The target is a ribosomal RNA methyltransferase FtsJ domain-containing protein from Planctomycetota.

Target sequence: MNFVGRGGQKLAHALSTFSISPAGLTCADLGCNVGGFSDCLLQHGAARVYAVDTGYGALAWKLRNDPRIVVMERTNALHAAPPEPVDLVVIDLGWTPQRHAIPAALTWLKPSGRIISLIKPHYEIHKSESATLLHAGVLADPDAQRIVDRVVAELPSLGVEVRGLTRSPIAGGASKGNKKGNAEWLVHLQPLPPPPTPSPTLPHPTTSNSPSP

Starting minibinder, 73 residues: EMTLGDAIFDLASELEKKYGVSSDDLAAFEVLTSSDDVSNKEKAKVFKDFFKKHGLDKKLKARMDIFINVFLR

Predicted structure:
């Protein structure tokens, strides 16, 4: 375990499962916190990582001093102006739903780029169903899977294609003092291409009408 | 229909826009409560102290309890 924090293991699993190499890529880490995702990207050979967070001072010192990191603290990832289009966006925005996170990530992304986003189903349940589904703040695994499937089914409406889905090897909130964490998933997305531009209308050629049968 | 994430997201926006909570205070709150490296006990204390610091713990109790129920367990 050679990443700052526990987030790096989640992303490393996704990179392996989806066969995505960040080597030589320009990346954005939306919600970088202590820098677990950023550290994972750098250790896999990323050329540049924009480490974006609303907070200040959380990013680990070794990452802050790495010349491949561009520190973007006190920056709201949902509203930030990207410094340049990137090849890969990785997302862990805490409780922010995918329906807000994914459109923000698309503003960062080259048309050929990819997104890896951490899905937290316990934040994606409807408020009206929380009393039935949450037991001591935890979704049972079958319920978590059902909610993930619901979220994933909705993602194409945000302008992305779903390329893969994998369960995280580490439950969220399963840190010191927690009883049991919540299951989490990582999703691999690509932007949908824009619809084709219609050809300019030429004057209708006069064609003979086919006789009706 | 509103998700728990939507409810938490809306509360954070309201704290800033309606109740004048500074962006720095919200950012520190969000970083700490989102960390996998902080115990749920510590997160719950941060939530309670944050709302009490801003005089909102009674006025926004039900919405504060959404955060606590997610993090305390």

All structures and binding effects here are inferred by computation rather than measured.

The first mutant is Asp36Ser, in a binder loop where the aspartate forms a salt bridge with target Lys10 and a backbone hydrogen bond to Ser175. The prediction is that it may leave the binder about as potent as the starting design. Ser36 hydrogen bonds to target Lys10 and, through its backbone, to Arg6 and Gly173, which probably offsets the lost charge pair. The starting design remains the template, meaning the best design so far, on which each mutant is built.

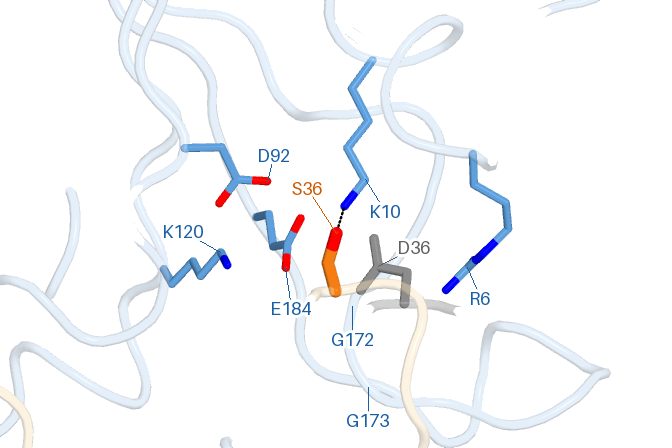
Asp36Ser near target Arg6, Lys10 and Gly173, with the old side chain in gray, the new one in orange and target residues in blue. The close-ups each come from a single predicted structure, whose polar contacts are dashed; the discussion ignores those that don't recur across predictions.

Ile8Phe changes a helix 1 residue that rests against target Trp95 and Tyr123. Its predicted outcome is a more stable complex. Phe8 keeps only the Trp95 contact, but binder Thr33 and Phe47 now meet that tryptophan too, with Thr33 adding a hydrogen bond. The larger ring seems to help build a snugger pocket around the indole. This mutant becomes the template.

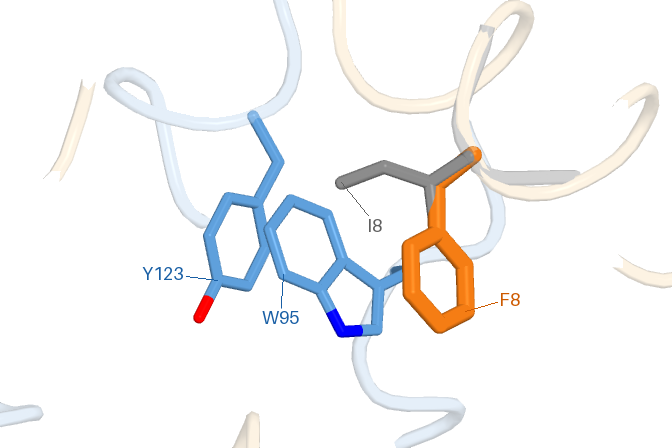
Ile8Phe beside target Trp95 and Tyr123.

Glu30Lys reverses a charge in helix 2, where the glutamate only grazes target Thr54 and Trp95. In the model, it behaves as a binder roughly equivalent to the template. Lys30 finds no lasting partner on the target, suggesting that charge matters little at this marginal position. The template keeps Glu30.

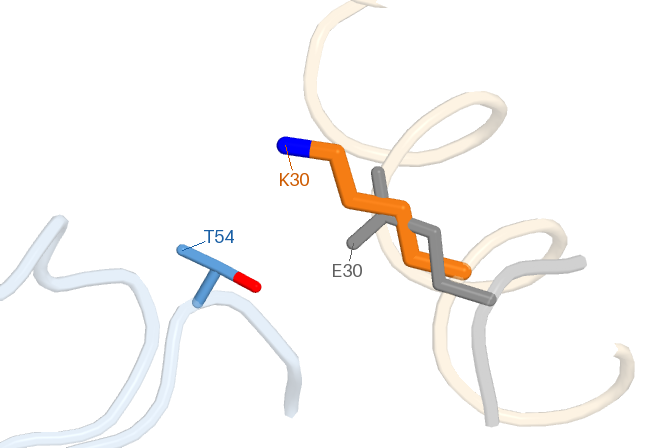
Glu30Lys with target Thr54.

Glu1Ser alters the binder's N-terminal residue, which lies against target His126 and hydrogen bonds to Ser128. Set against the template, its computed binding is essentially indistinguishable. Ser1 still touches His126 and now hydrogen bonds to it, so one polar contact appears to stand in for another. The mutation is not kept.

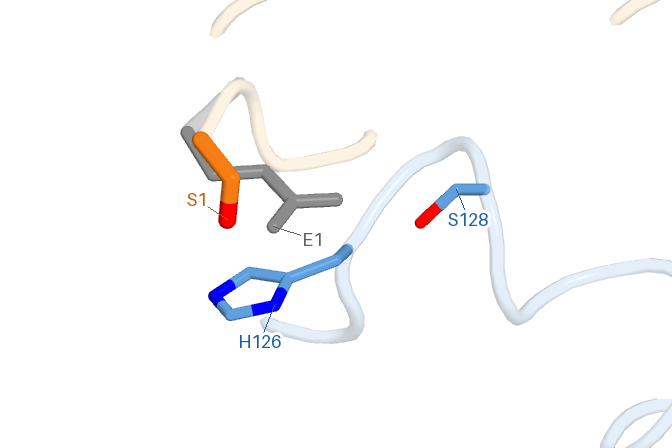
Glu1Ser next to target His126 and Ser128.

Asn40His replaces a helix 3 asparagine that hydrogen bonds to the backbone of target Ala136. Modelling suggests it may leave potency about equal to the template's. His40 loses that bond and only brushes target Ala174. Elsewhere, binder Glu30 settles onto target Trp95 as Thr33 and Phe47 leave it, and binder Val31 gains a backbone hydrogen bond to target Asn33. These shifts may cancel out, and Asn40 stays.

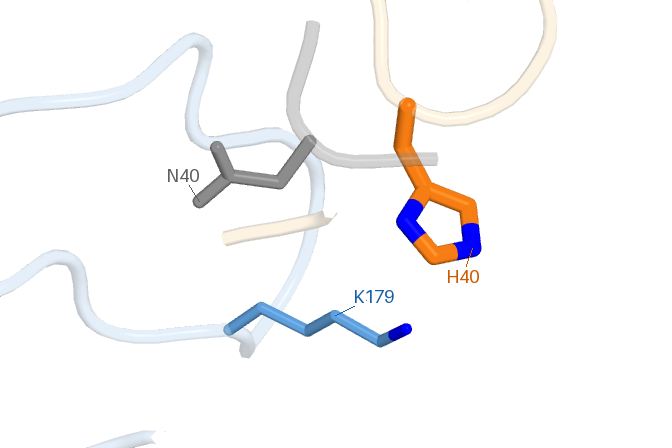
Asn40His with target Lys179, the old binder superimposed on the new pose.

Arg73Leu sits at the binder's C-terminus, whose backbone hydrogen bonds to that of target Ala136. The expected outcome is a complex of much the same stability. Leu73 makes the same bond, and a main-chain contact presumably depends little on the side chain. The template is unchanged.

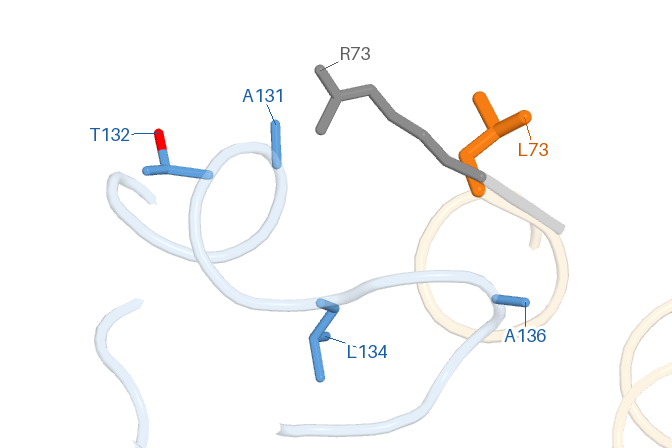
Arg73Leu near target Ala131, Thr132, Leu134 and Ala136.

Phe9Leu changes a helix 1 residue that has no consistent target contact in the template. It behaves in the prediction as a greatly improved binder. Leu9 nestles against target Thr96, and binder Thr3 regains contact with target Ile125. Leucine probably fits a space that suits the bulkier, flat ring poorly, although the new contacts look modest for so large an effect. The template now carries Phe8 and Leu9.

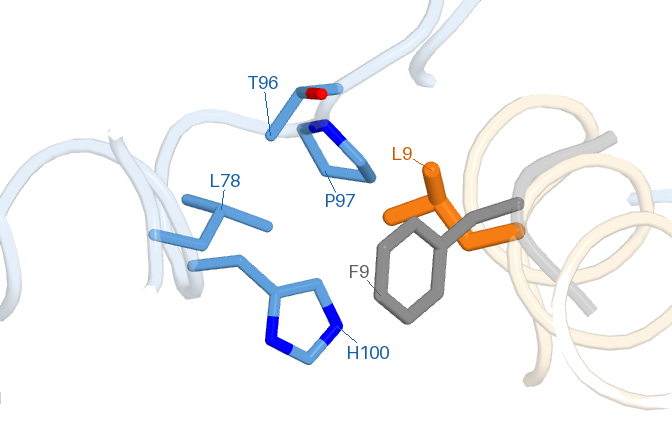
Phe9Leu among target Leu78, Thr96, Pro97 and His100.

Gly5Tyr adds a side chain in helix 1, where the glycine makes a main-chain hydrogen bond with target Tyr123. Compared with the template, its predicted binding is far inferior. Tyr5 reaches target Thr96, Pro97 and His100, but the main-chain bond is gone. Binder Thr3 also loses target Glu124 and Ile125, and binder Leu4 loses Tyr123. Glycine likely lets the start of the helix approach the target backbone closely, and a large ring pries it away. Gly5 is retained.

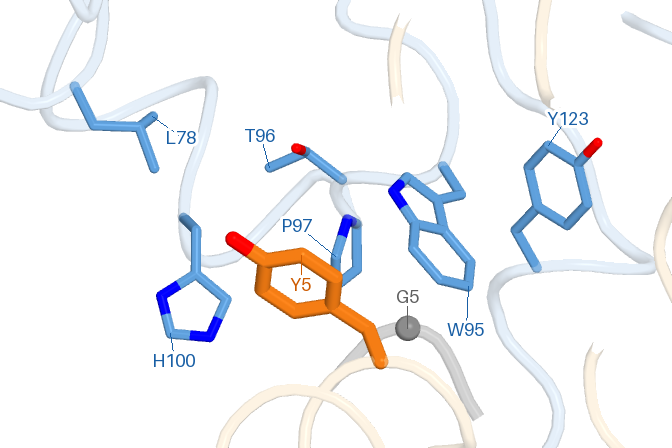
Gly5Tyr with target Trp95, Thr96, Pro97, His100 and Tyr123.

Ser34Met lengthens a helix 2 residue that sits against target Gly94 and Trp95. By the computation, it may render the binder much less potent than the template. Met34 touches the same residues, so the contacts alone do not explain the drop. A plausible guess is that there is too little room here for a long side chain. The mutation is dropped.

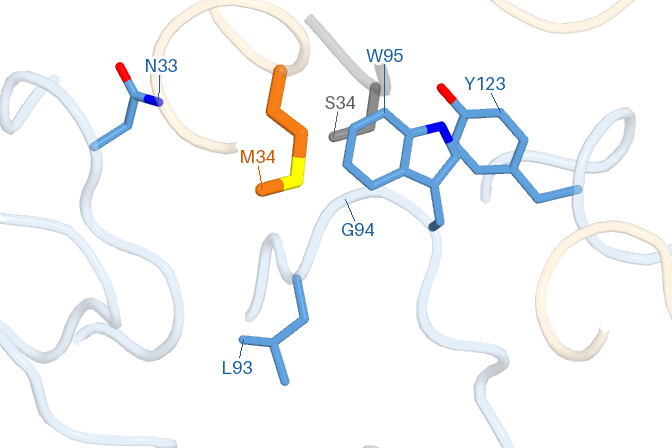
Ser34Met near target Asn33, Leu93, Gly94, Trp95 and Tyr123.

Phe8Val swaps the helix 1 ring that lies on target Trp95 for a small branched side chain. The modelled outcome is a strongly destabilized complex. Val8 still reaches Trp95, but binder Phe67 no longer does, and binder Thr3 slips off target Ile125. Both isoleucine and valine fall short of phenylalanine here, perhaps because they cover less of the indole and because beta-branched residues are less comfortable in helices. Phe8 stays.

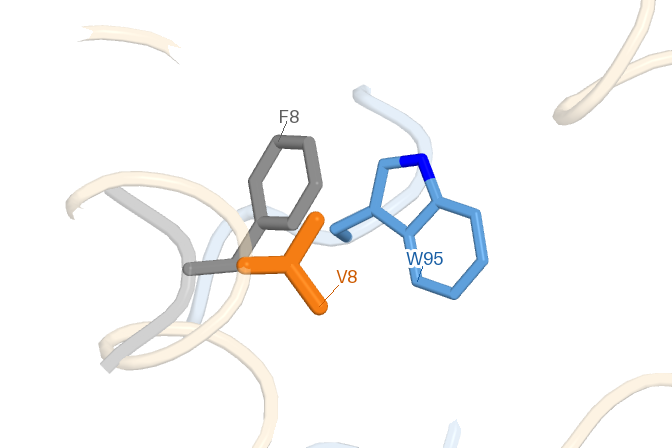
Phe8Val beside target Trp95.

Asn40Leu puts a nonpolar residue in place of the helix 3 amide that bonds to the backbone of target Ala136. In the model, this variant behaves as a compromised binder. Leu40 only skims target Ser175, and its side chain cannot hydrogen bond. Losing that anchor may be the cost, even though binder Leu9 and Glu30 gain contact with target Trp95. The template keeps its asparagine.

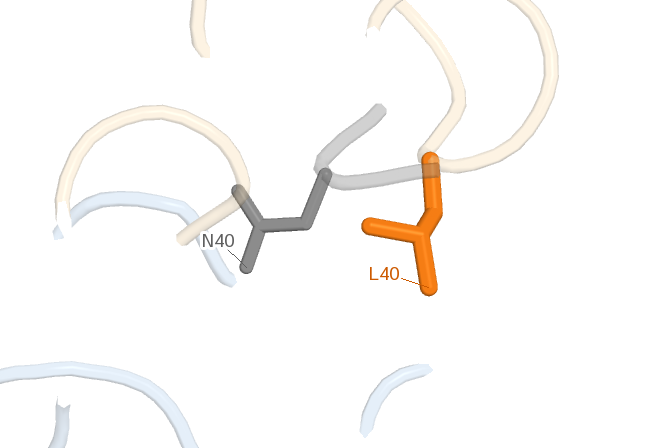
Asn40Leu with the old binder overlaid on the new pose and no target residue near enough to draw.

Phe67Ser changes a helix 4 residue that leans on target Trp95. Set beside the template, its computed binding is inferior. Ser67 makes no stable target contact, and binder Phe71 also comes away from Trp95. Binder Phe29 picks up a contact with the tryptophan, but apparently cannot replace the hydrophobic cover from helix 4. Phe67 is kept.

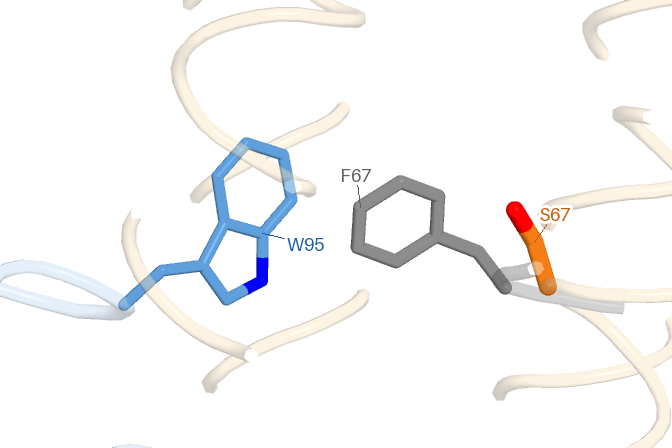
Phe67Ser with target Trp95.

Asn40His is now made on the template containing Leu9, where the asparagine still bonds to the backbone of target Ala136. Here the prediction is that it may render the binder less potent. His40 again trades that bond for a glancing contact with target Ala174, and binder Thr3 loses target Ile125. Since the same mutation is neutral on the earlier template, the value of the asparagine's bond seems to depend on the rest of the interface. Asn40 remains.

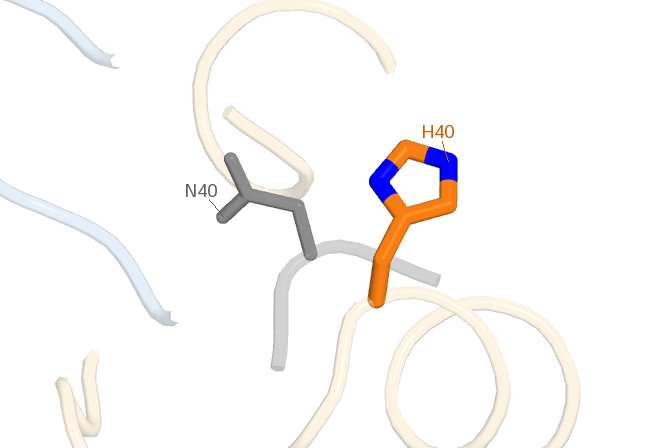
Asn40His with the old binder laid over the new pose and no target residue within drawing distance.

Ile66Phe enlarges a helix 4 residue that contacts target Lys127. The predicted outcome is stabilization of the complex. Phe66 stays on Lys127, while binder Phe71 gains a main-chain hydrogen bond with target Gly137. The ring may offer a broader face to the lysine's long side chain and help seat the end of helix 4 against the target loop. Phe66 joins Phe8 and Leu9 in the template.

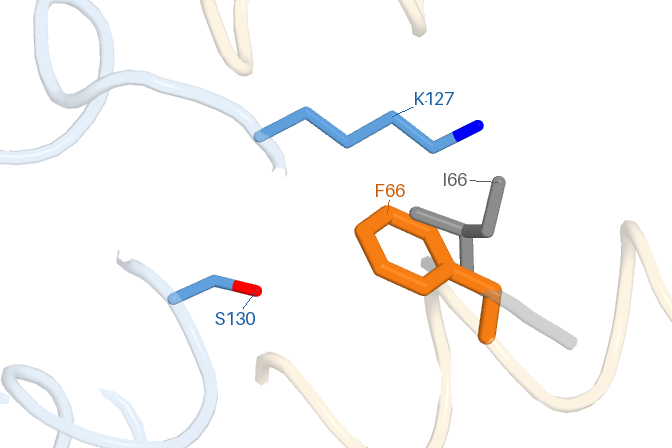
Ile66Phe next to target Lys127 and Ser130.

Ser34Ala removes the hydroxyl from a helix 2 residue that now touches target Gly94, Trp95 and Tyr123. As modelled, it behaves as a binder on a par with the template. Ala34 keeps Gly94 and Trp95, although the Tyr123 contact goes, as does the backbone bond between binder Asp36 and target Gly173. Together with Ser34Met, this suggests that small size matters more than the hydroxyl. Ser34 is retained.

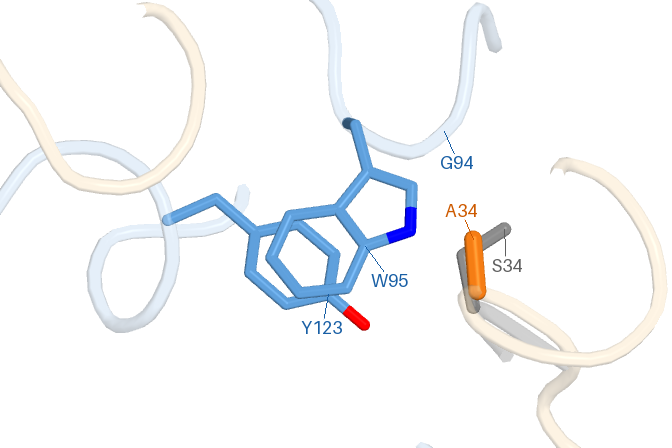
Ser34Ala beside target Gly94, Trp95 and Tyr123.

Phe71Leu alters a helix 4 residue that touches target Trp95 and shares a main-chain hydrogen bond with Gly137. Against the template, its predicted binding is about the same. Leu71 keeps the bond but no longer reaches Trp95, and binder Asp36 loses its bond to target Gly173. This ring seems dispensable, possibly because binder Phe8 and Phe67 still cover the tryptophan. The mutation is not carried forward.

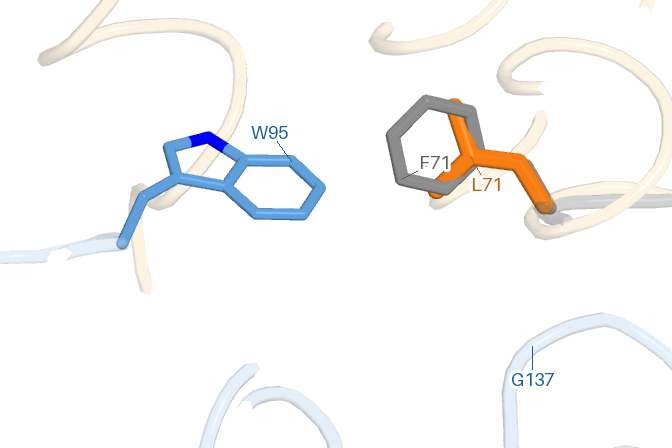
Phe71Leu with target Trp95 and Gly137.

The best design of the series combines Ile8Phe, Phe9Leu and Ile66Phe. It is predicted to bind far better than the starting design, and its interface is modelled with confidence.

Its sequence: EMTLGDAFLDLASELEKKYGVSSDDLAAFEVLTSSDDVSNKEKAKVFKDFFKKHGLDKKLKARMDFFINVFLR

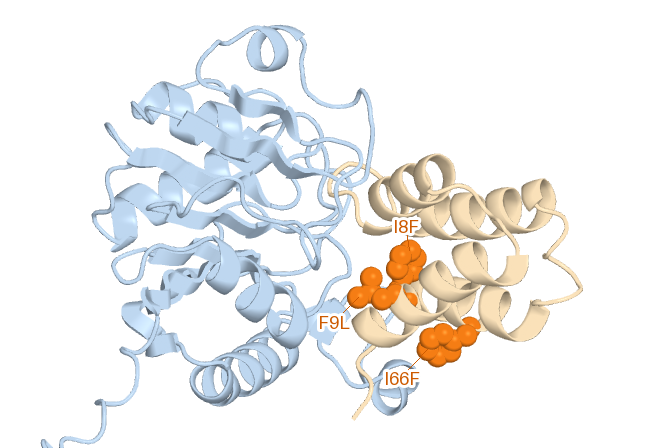
The whole final complex, with the target in pale blue, the binder in pale orange and the side chains from Ile8Phe, Phe9Leu and Ile66Phe as orange spheres.

For this target, the predictions favor a binder that surrounds target Trp95 with hydrophobic side chains, especially phenylalanines at binder positions 8 and 67. They also prefer leucine to phenylalanine at position 9, against target Thr96, and phenylalanine to isoleucine at 66, against target Lys127. Where the chains come close, small residues do best: glycine at binder position 5, bonded to the backbone of target Tyr123, and serine or alanine at 34. Asparagine is the safest choice at 40, where it reaches the backbone of target Ala136.

The changes to avoid, by the same predictions, are adding bulk at binder positions 5 or 34, shrinking the rings at 8 or 67, and putting leucine or histidine at 40. Binder positions 1, 30, 36, 71 and 73 each tolerate the one substitution tried, with no clear predicted gain.